Target, a putative quinol monooxygenase from Vitreimonas: MVWEVLREPHPSKSAHSAAVCLVVRAEARNGAEERVGKLLREFAYQVRNDELGCDSYVVTRLMGADGHFAAHARFVDFTAFRAHGETEHLESLLDRLTPLLASPFSMEIYFEL

Starting binder, a nanobody: QVQLVESGGGLVQAGGSLRLSCAVSGRTYLVFFVGWFRQAPGKEREFVAGIGWRDGNTYVADSAKGRFTISRDNAKNSVYLQMDSLKPEDTALYYCAASKKFYVVDPSDTSEYNYWGQGTQVTVSS

Co-folded model of the target and the binder:
């Protein structure tokens, strides 16, 4: 079993100070692989440039599978992560990306130890 | 842009059951969390249960634990609240609400939610 229950720990002061890591996985529908990759790369540049709380945002492609992508991101703290989720450029990405995906994307959220 | 429509309310005797449905439509890909709230006359809106739209993690208020079960059907863009062992105290207008936030810090905080339904009445007679 590789999946894990995603939830924020019950709010605590230490959880709010830790960096937040995000793992997103997306599968492009057949024929949309290049467009999904381009959209994700453009989005990553936008996050890195426009969000001061973003330490890194890296888009990757699954080895041997052109239509499977992952994004790996680190935000300086929970406040920065929340701000990322409220940006207009994220909403714009979701509008453009959704019709190109084979299934809904998955997202896992971690506090850095 | 996101619409929520509740259904399944009604009149039921104490000890009975009801299943509420919340149909989510519009730009459903913006929704990351759905919660059920209820409001009795003269009282504040209170959290009942919530579910993560993508991860399926559930949250149930203490007053509803063991009696109410929340579930989702992503193919139908719907969330369900199965309410068993109903009590007169459960009489209220039940609302579903949806959040655009990737992570809801406090599912019971109404400010976490961006979209609200019109509500469906549940009345439990003694």
């Amino acid at each position: 079993m590789v999946w894990e229950v995603l939830r924020e720990p019950h709010p605590s002061k230490s959880a709010h100070s830790a960096a937040v890591c995000l793992v997103v996985r997306a599968e492009a529908r057949n024929g949309a692989e290049e467009r999904v990759g381009k959209l994700l790369r453009e989005f990553a540049y936008q996050v890195r440039n426009d969000e001061l709380g973003c330490d890194s945002y890296v888009v990757t492609r699954l080895m041997g599978a052109d239509g499977h992508f992952a994004a790996h991101a680190r935000f300086v703290d929970f406040t920065a992560f929340r701000a990322h989720g409220e940006t207009e450029h994220l909403e714009s990405l979701l509008d453009r990306l959704t019709p190109l995906l084979a299934s809904p994307f998955s997202m896992e959220i971690y506090f850095e130890l | 842009q996101v619409q929520l429509v509740e259904s399944g309310g009604g009149l039921v005797q104490a000890g009975g059951s009801l299943r509420l449905s919340c149909a989510v439509s519009g730009r459903t890909y913006l929704v990351f969390f759905v919660g059920w709230f209820r409001q009795a006359p003269g009282k504040e809106r209170e959290f009942v249960a919530g579910i993560g739209w993508r991860d399926g993690n559930t949250y149930v208020a203490d007053s509803a634990k063991g009696r109410f079960t929340i579930s989702r059907d992503n193919a139908k863009n719907s969330v369900y609240l199965q309410m068993d062992s109903l009590k007169p105290e459960d009489t209220a207008l039940y609302y579903c609400a949806a959040s655009k936030k990737f992570y809801v810090v406090d599912p019971s905080d109404t400010s976490e939610y961006n979209y609200w339904g019109q509500g469906t009445q549940v009345t439990v007679s003694s």

The target site combines a helical face (Phe78, Phe81, Arg82, Gly85, Leu90, Glu91, Leu94, Asp95, Thr98) with nearby strands and loops (Trp3, Phe105, Met107, Ile109). Numbering is sequential along each chain rather than by an antibody scheme, and all mutations are in the binder's three CDR loops. The structures and binding effects described here are computed, not measured. Each trial modifies the running best, initially the starting binder, and is compared with it.

Problem 1. What follows from p.Phe32Gln in CDR1 with p.Phe102Gly and p.Tyr103Val in CDR3?

Solution. Predicted binding is greatly reduced, and no reliable pose emerges. Binder Phe32 originally lies against target Leu94, Phe105 and Met107, while binder Phe102 and Tyr103 cover the patch around target Phe81. Removing three rings probably sacrifices too much buried nonpolar surface.

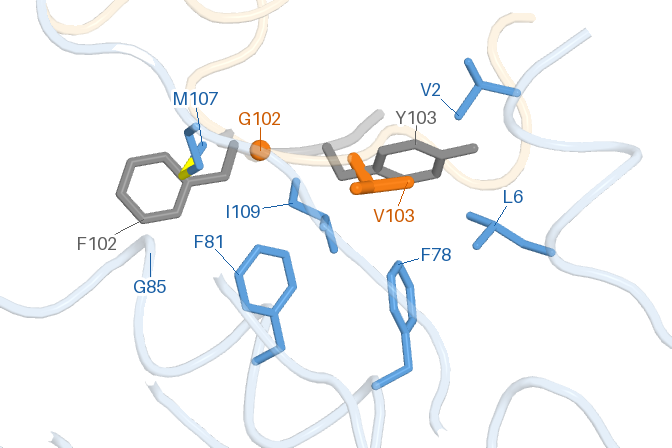
Mutations p.Tyr103Val and p.Phe102Gly near target Phe78, Phe81 and Met107, with old side chains gray, new ones orange and target residues blue. Only one of the repeated predictions is pictured each time, with dashes for its possible hydrogen bonds; the text counts only contacts that most of the models share.

Problem 2. How do p.Phe32Tyr, p.Tyr59Trp and p.Lys100Ser fare together?

Solution. Predicted binding is reduced. Binder Tyr32 keeps target Met107 but loses Leu94 and Phe105, and binder Ser100 cannot replace the lysine's salt bridge to target Glu91. Position 59 gives up only a glancing contact, so the other losses are likelier causes.

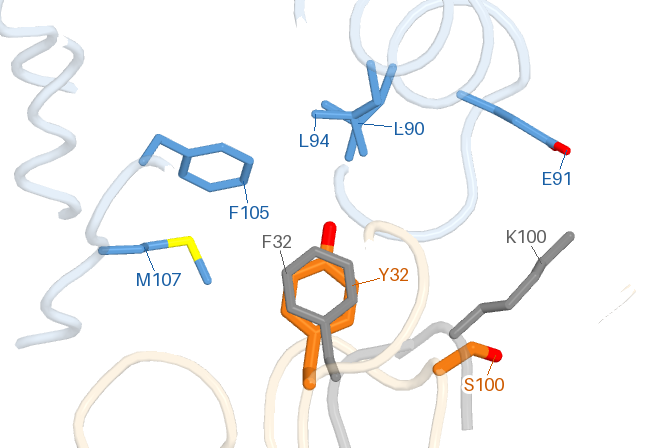
Mutations p.Phe32Tyr and p.Lys100Ser with target Glu91, Leu94, Phe105 and Met107.

Problem 3. What happens with p.Asn57Tyr, p.Phe102Met and p.Tyr103Arg?

Solution. The combination reduces predicted binding and leaves the pose uncertain. Binder Asn57 had touched target Val5. Methionine keeps position 102 nonpolar, but arginine brings a charge where binder Tyr103 met target Phe78, Phe81 and Ile109, a plausible mismatch.

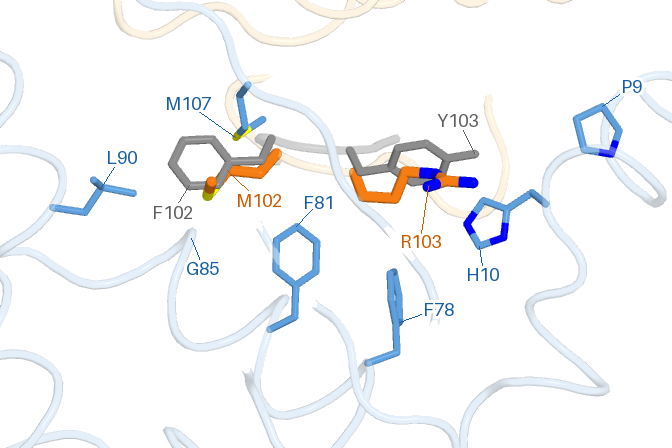
Mutations p.Phe102Met and p.Tyr103Arg with target Phe78, Phe81 and Leu90.

Problem 4. What is the effect of p.Leu30Phe, p.Val105Ala and p.Glu112Asp?

Solution. Predicted binding is sharply reduced, with no dependable pose. Binder Leu30, beside target Glu91, becomes bulkier. Binder Val105, which rested on target Phe78 and Arg82, and binder Glu112, which paired with that arginine, both shorten and may no longer reach.

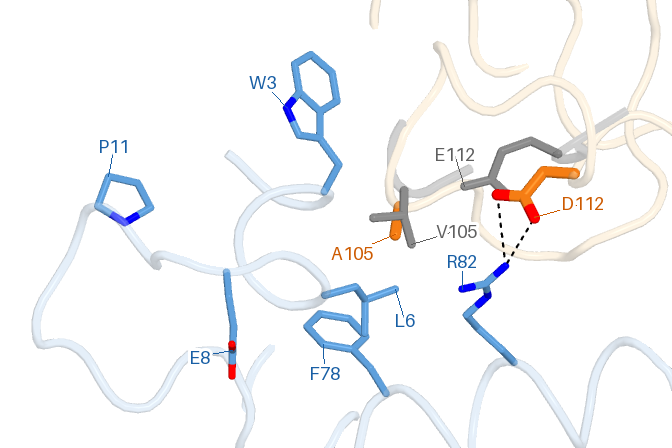
Mutations p.Val105Ala and p.Glu112Asp with target Phe78 and Arg82.

Problem 5. How does the binder respond to p.Gly52Asn, p.Lys101Arg and p.Val105Gln?

Solution. Predicted binding is improved, and all three are carried forward. In a shifted pose, binder Arg101 remains near the like charge of target Arg82, but now packs against it and forms a salt bridge with target Glu86. Binder Gln105 keeps target Phe78, binder Asn52 has no steady contact, and binder Phe32 leaves target Met107. The new bridge may help, although no mutation is isolated.

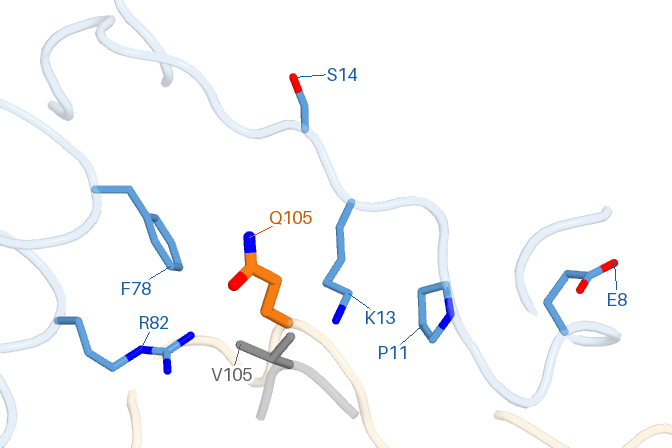
Mutation p.Val105Gln with target Phe78 and Arg82.

Problem 6. What does p.Phe102Leu do alone?

Solution. It improves predicted binding and joins the running best. Leucine meets the same target residues as the ring did: Phe81, Gly85, Leu90 and Met107. The pose adjusts, with binder Phe32 settling against target Leu94. A smaller, branched side chain may fit this hydrophobic pocket more comfortably.

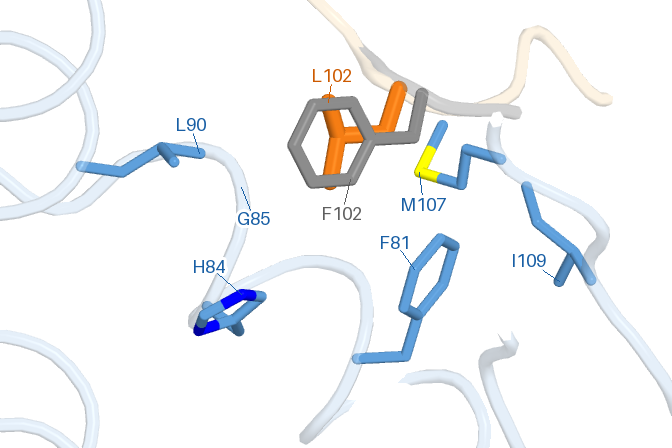
Mutation p.Phe102Leu with target Phe81, Gly85, Leu90 and Met107.

Problem 7. What comes of p.Arg27Ser, p.Leu102Val and p.Ser108Arg?

Solution. Predicted binding is greatly reduced, and the binder cannot be placed reliably. Serine lacks the charge that let binder Arg27 bridge to target Glu91 and Asp95, and valine may underfill the pocket by target Phe81. Binder Ser108 had no lasting contact to lose.

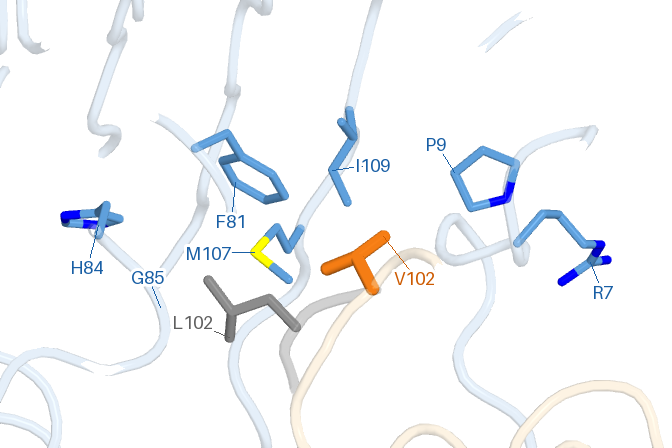
Mutation p.Leu102Val with target Phe81, Gly85 and Met107.

Problem 8. How do p.Tyr103Leu, p.Asp106Glu and p.Ser108Arg, all in CDR3, affect the design?

Solution. They strongly reduce predicted binding. Binder Leu103 retains target Phe78, Phe81 and Ile109, adding Trp3 and a backbone hydrogen bond to Arg82, while the other new residues make no steady contact. However, the pose moves, breaking hydrogen bonds from binder Arg54 to the target Phe105 backbone and from binder Gln105 to target Arg82. These distant losses may outweigh the local gains.

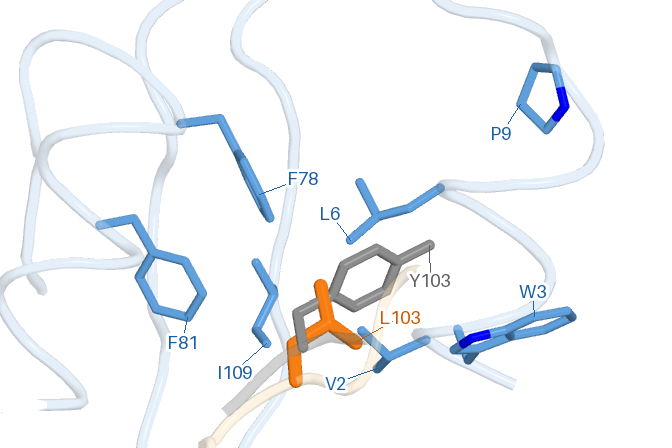
Mutation p.Tyr103Leu with target Trp3, Phe78, Phe81 and Ile109.

Problem 9. What results from p.Asn52Gly, p.Arg101Lys and p.Gln105Leu?

Solution. Predicted binding is essentially unchanged, so the running best stays. Binder Lys101 preserves the packing against target Arg82 and the bridge to Glu86, suggesting that either basic residue serves. Binder Leu105 keeps target Phe78 and trades the Arg82 hydrogen bond for contact with Ser12. Position 52 still has no steady partner.

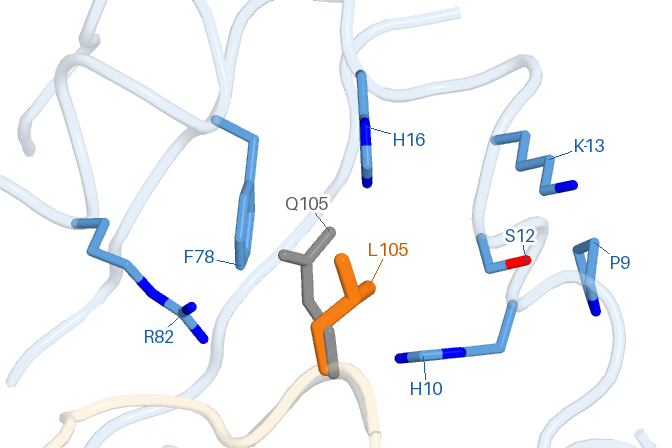
Mutation p.Gln105Leu with target Ser12, Phe78 and Arg82.

Problem 10. What happens with p.Tyr29Trp, p.Leu30Gly and p.Ser108Asn?

Solution. Predicted binding is much reduced, and no trustworthy pose remains. Binder Tyr29 lay along target Leu94, Asp95 and Thr98, hydrogen bonding to Asp95, while binder Leu30 covered target Glu91 and Leu94. Tryptophan may crowd this helix, and glycine leaves no side chain to pack.

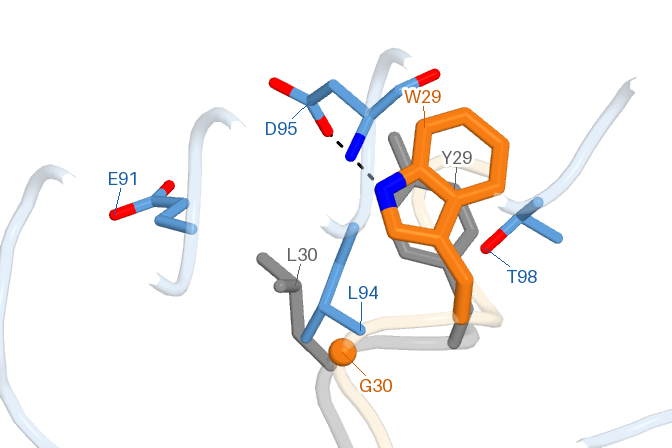
Mutations p.Tyr29Trp and p.Leu30Gly with target Glu91, Leu94, Asp95 and Thr98.

Problem 11. How do p.Tyr29Glu, p.Leu30Arg and p.Tyr59Trp fare?

Solution. Predicted binding is reduced by a wide margin, without a credible pose. Glutamate at 29 would bring a negative charge toward target Asp95. Arginine at 30 might complement target Glu91, but is probably a poorer cover for Leu94 than leucine was.

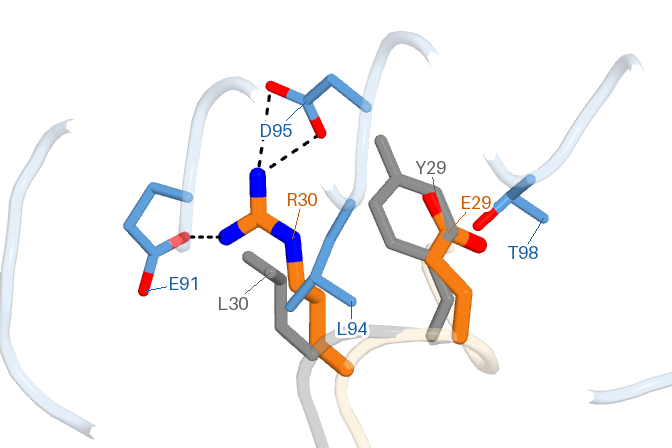
Mutations p.Tyr29Glu and p.Leu30Arg with target Glu91, Leu94 and Asp95.

Problem 12. What is the effect of p.Leu30Ile, p.Tyr59Trp and p.Tyr103Ser?

Solution. The set greatly reduces predicted binding, and the pose is unresolved. Isoleucine is a modest change, and binder Tyr59 had no steady contact. The likeliest cause is serine at 103, too small and polar to cover target Phe78, Phe81 and Ile109.

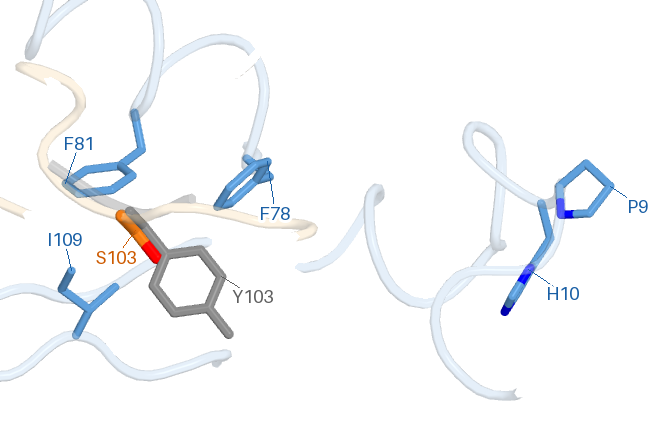
Mutation p.Tyr103Ser with target Phe78, Phe81 and Ile109.

Problem 13. What follows from p.Tyr59Lys, p.Lys100Arg and p.Leu102His?

Solution. Predicted binding is steeply reduced, with no reliable placement. Arginine could in principle preserve binder Lys100's bridge to target Glu91. Histidine is more suspect, since it puts polar atoms where leucine met target Phe81, Leu90 and Met107.

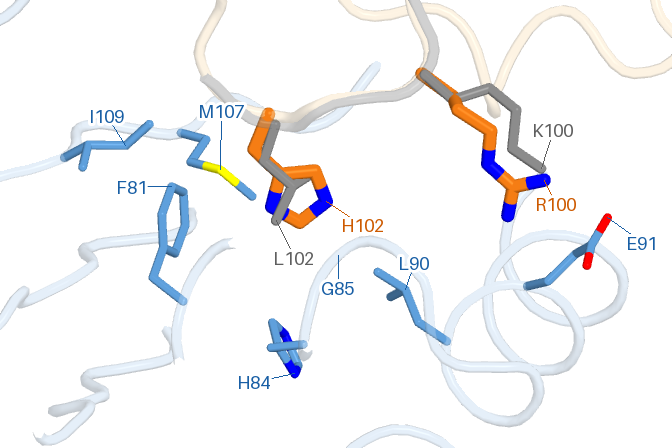
Mutations p.Leu102His and p.Lys100Arg with target Phe81, Leu90, Glu91 and Met107.

Problem 14. What do p.Leu30Asn, p.Arg54Phe and p.Tyr59Gly do together?

Solution. They greatly reduce predicted binding and leave the pose in doubt. Phenylalanine's side chain cannot supply binder Arg54's hydrogen bond to the target Phe105 backbone. Asparagine at 30 also replaces a nonpolar contact with target Leu94, so either change could matter.

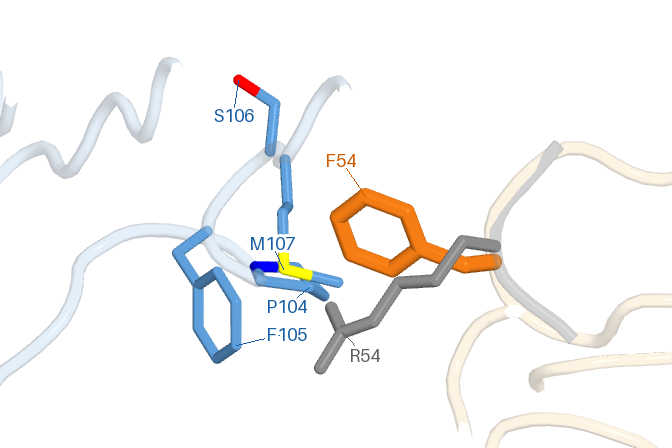
Mutation p.Arg54Phe, overlaid on the earlier design's pose, with target Phe105, Ser106 and Met107.

Problem 15. How does the binder respond to p.Arg54Leu, p.Asp55Glu and p.Leu102Phe?

Solution. Predicted binding is greatly reduced. In a shifted pose, binder Leu54 loses the backbone hydrogen bond and only grazes target Phe105 and Met107, while binder Glu55 brushes target Met107 and Glu108. Binder Phe102 keeps the pocket contacts but undoes trial 6, which probably adds to the cost.

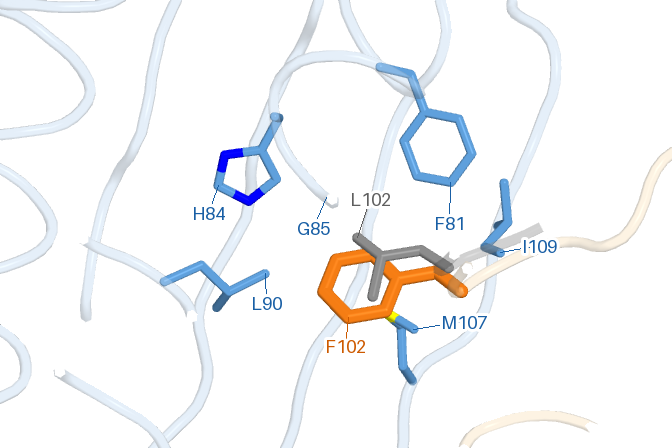
Mutation p.Leu102Phe with target Phe81, Gly85, Leu90 and Met107.

Problem 16. What does p.Leu102Tyr do alone?

Solution. Predicted binding is severely reduced. Tyrosine still touches target Phe81, Gly85, Leu90 and Met107, but the pose moves and binder Phe32 loses target Leu94. Since leucine outperforms both phenylalanine and tyrosine, ring bulk seems unwelcome here, and burying a hydroxyl may cost more still.

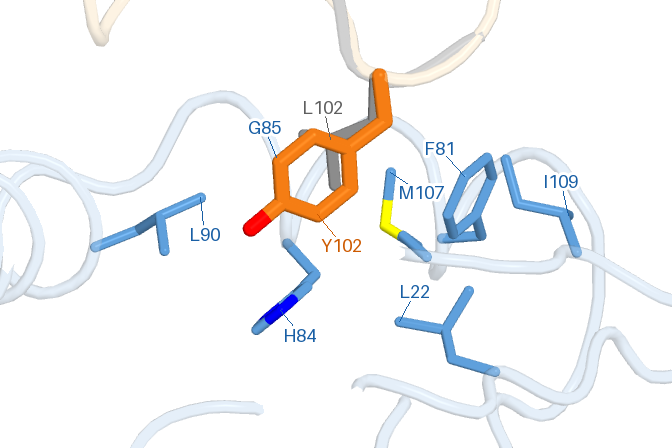
Mutation p.Leu102Tyr with target Phe81, Gly85, Leu90 and Met107.

Problem 17. What comes of p.Tyr59Ser, p.Lys100Tyr and p.Ser108Asp?

Solution. Predicted binding is greatly reduced, and no convincing pose forms. Of the replaced residues, only binder Lys100 had a steady partner, target Glu91. Losing that salt bridge is the simplest explanation, consistent with trial 2, though neither trial isolates it.

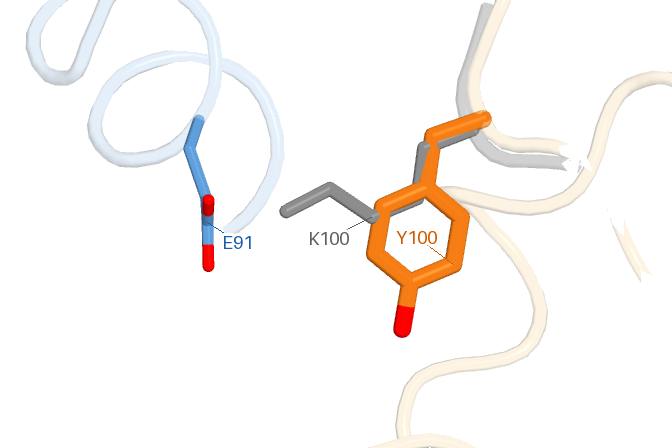
Mutation p.Lys100Tyr, overlaid on the earlier design's pose, with target Glu91.

Problem 18. What results from p.Tyr29His, p.Arg54Asn and p.Gln105Val?

Solution. Predicted binding is improved, and this becomes the running best. Binder His29 preserves the packing on target Leu94, Asp95 and Thr98 and the Asp95 hydrogen bond. As the pose shifts, binder Asn54 packs against target Met107 and bonds to its backbone, replacing arginine's hold on Phe105. Binder Val105 keeps target Phe78 without the Arg82 hydrogen bond. Position 54 thus seems to need a backbone bond more than a charge, but the gain belongs to the set.

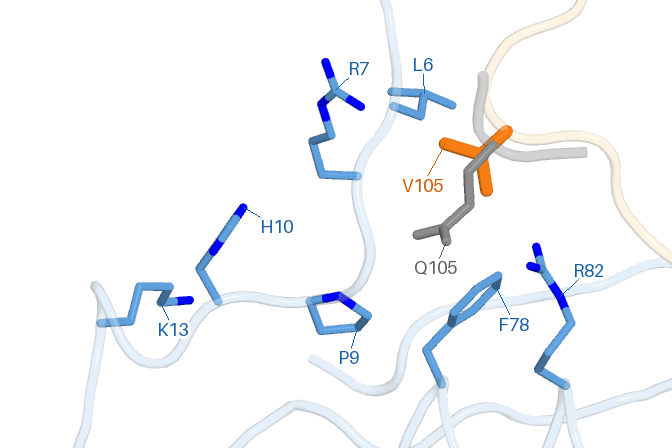
Mutation p.Gln105Val with target Phe78 and Arg82.

The best design overall comes from trial 18: QVQLVESGGGLVQAGGSLRLSCAVSGRTHLVFFVGWFRQAPGKEREFVAGINWNDGNTYVADSAKGRFTISRDNAKNSVYLQMDSLKPEDTALYYCAASKRLYVVDPSDTSEYNYWGQGTQVTVSS

It carries p.Tyr29His, p.Gly52Asn, p.Arg54Asn, p.Lys101Arg and p.Phe102Leu, with position 105 back to valine. Its predicted binding is greatly improved over the start, and its modelled interface is confident. Binder Phe47, Tyr59 and Pro107 also meet target Trp3, while the bridge to target Glu86 is no longer seen.

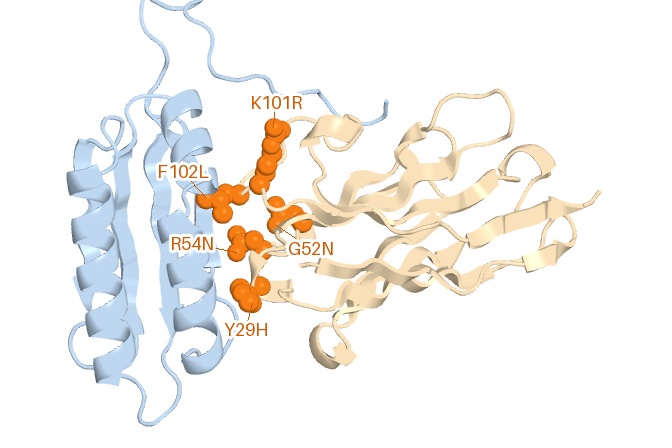
The final complex, with the target pale blue, the binder pale orange and side chains differing from the start as orange spheres.

The predictions favor a hydrophobic core in the binder: leucine at 102 for the pocket by target Phe81, Leu90 and Met107, tyrosine at 103 over target Phe78 and Ile109, and Leu30 and Phe32 against target Leu94. Around it, they favor binder Arg27 and Lys100 facing the acidic target helix, histidine or tyrosine at 29 bonding to target Asp95, and a hydrogen bond donor at 54 for the backbone at target Phe105 or Met107. Position 101 accepts lysine or arginine, and 105 accepts valine, leucine or glutamine.

The predictions disfavor aromatic rings at 102, especially tyrosine, the only position tested by single mutations. With less certainty, they also argue against small or charged residues in the core, nonpolar residues at 54, and removing the positive charges that face target Glu91 and Asp95.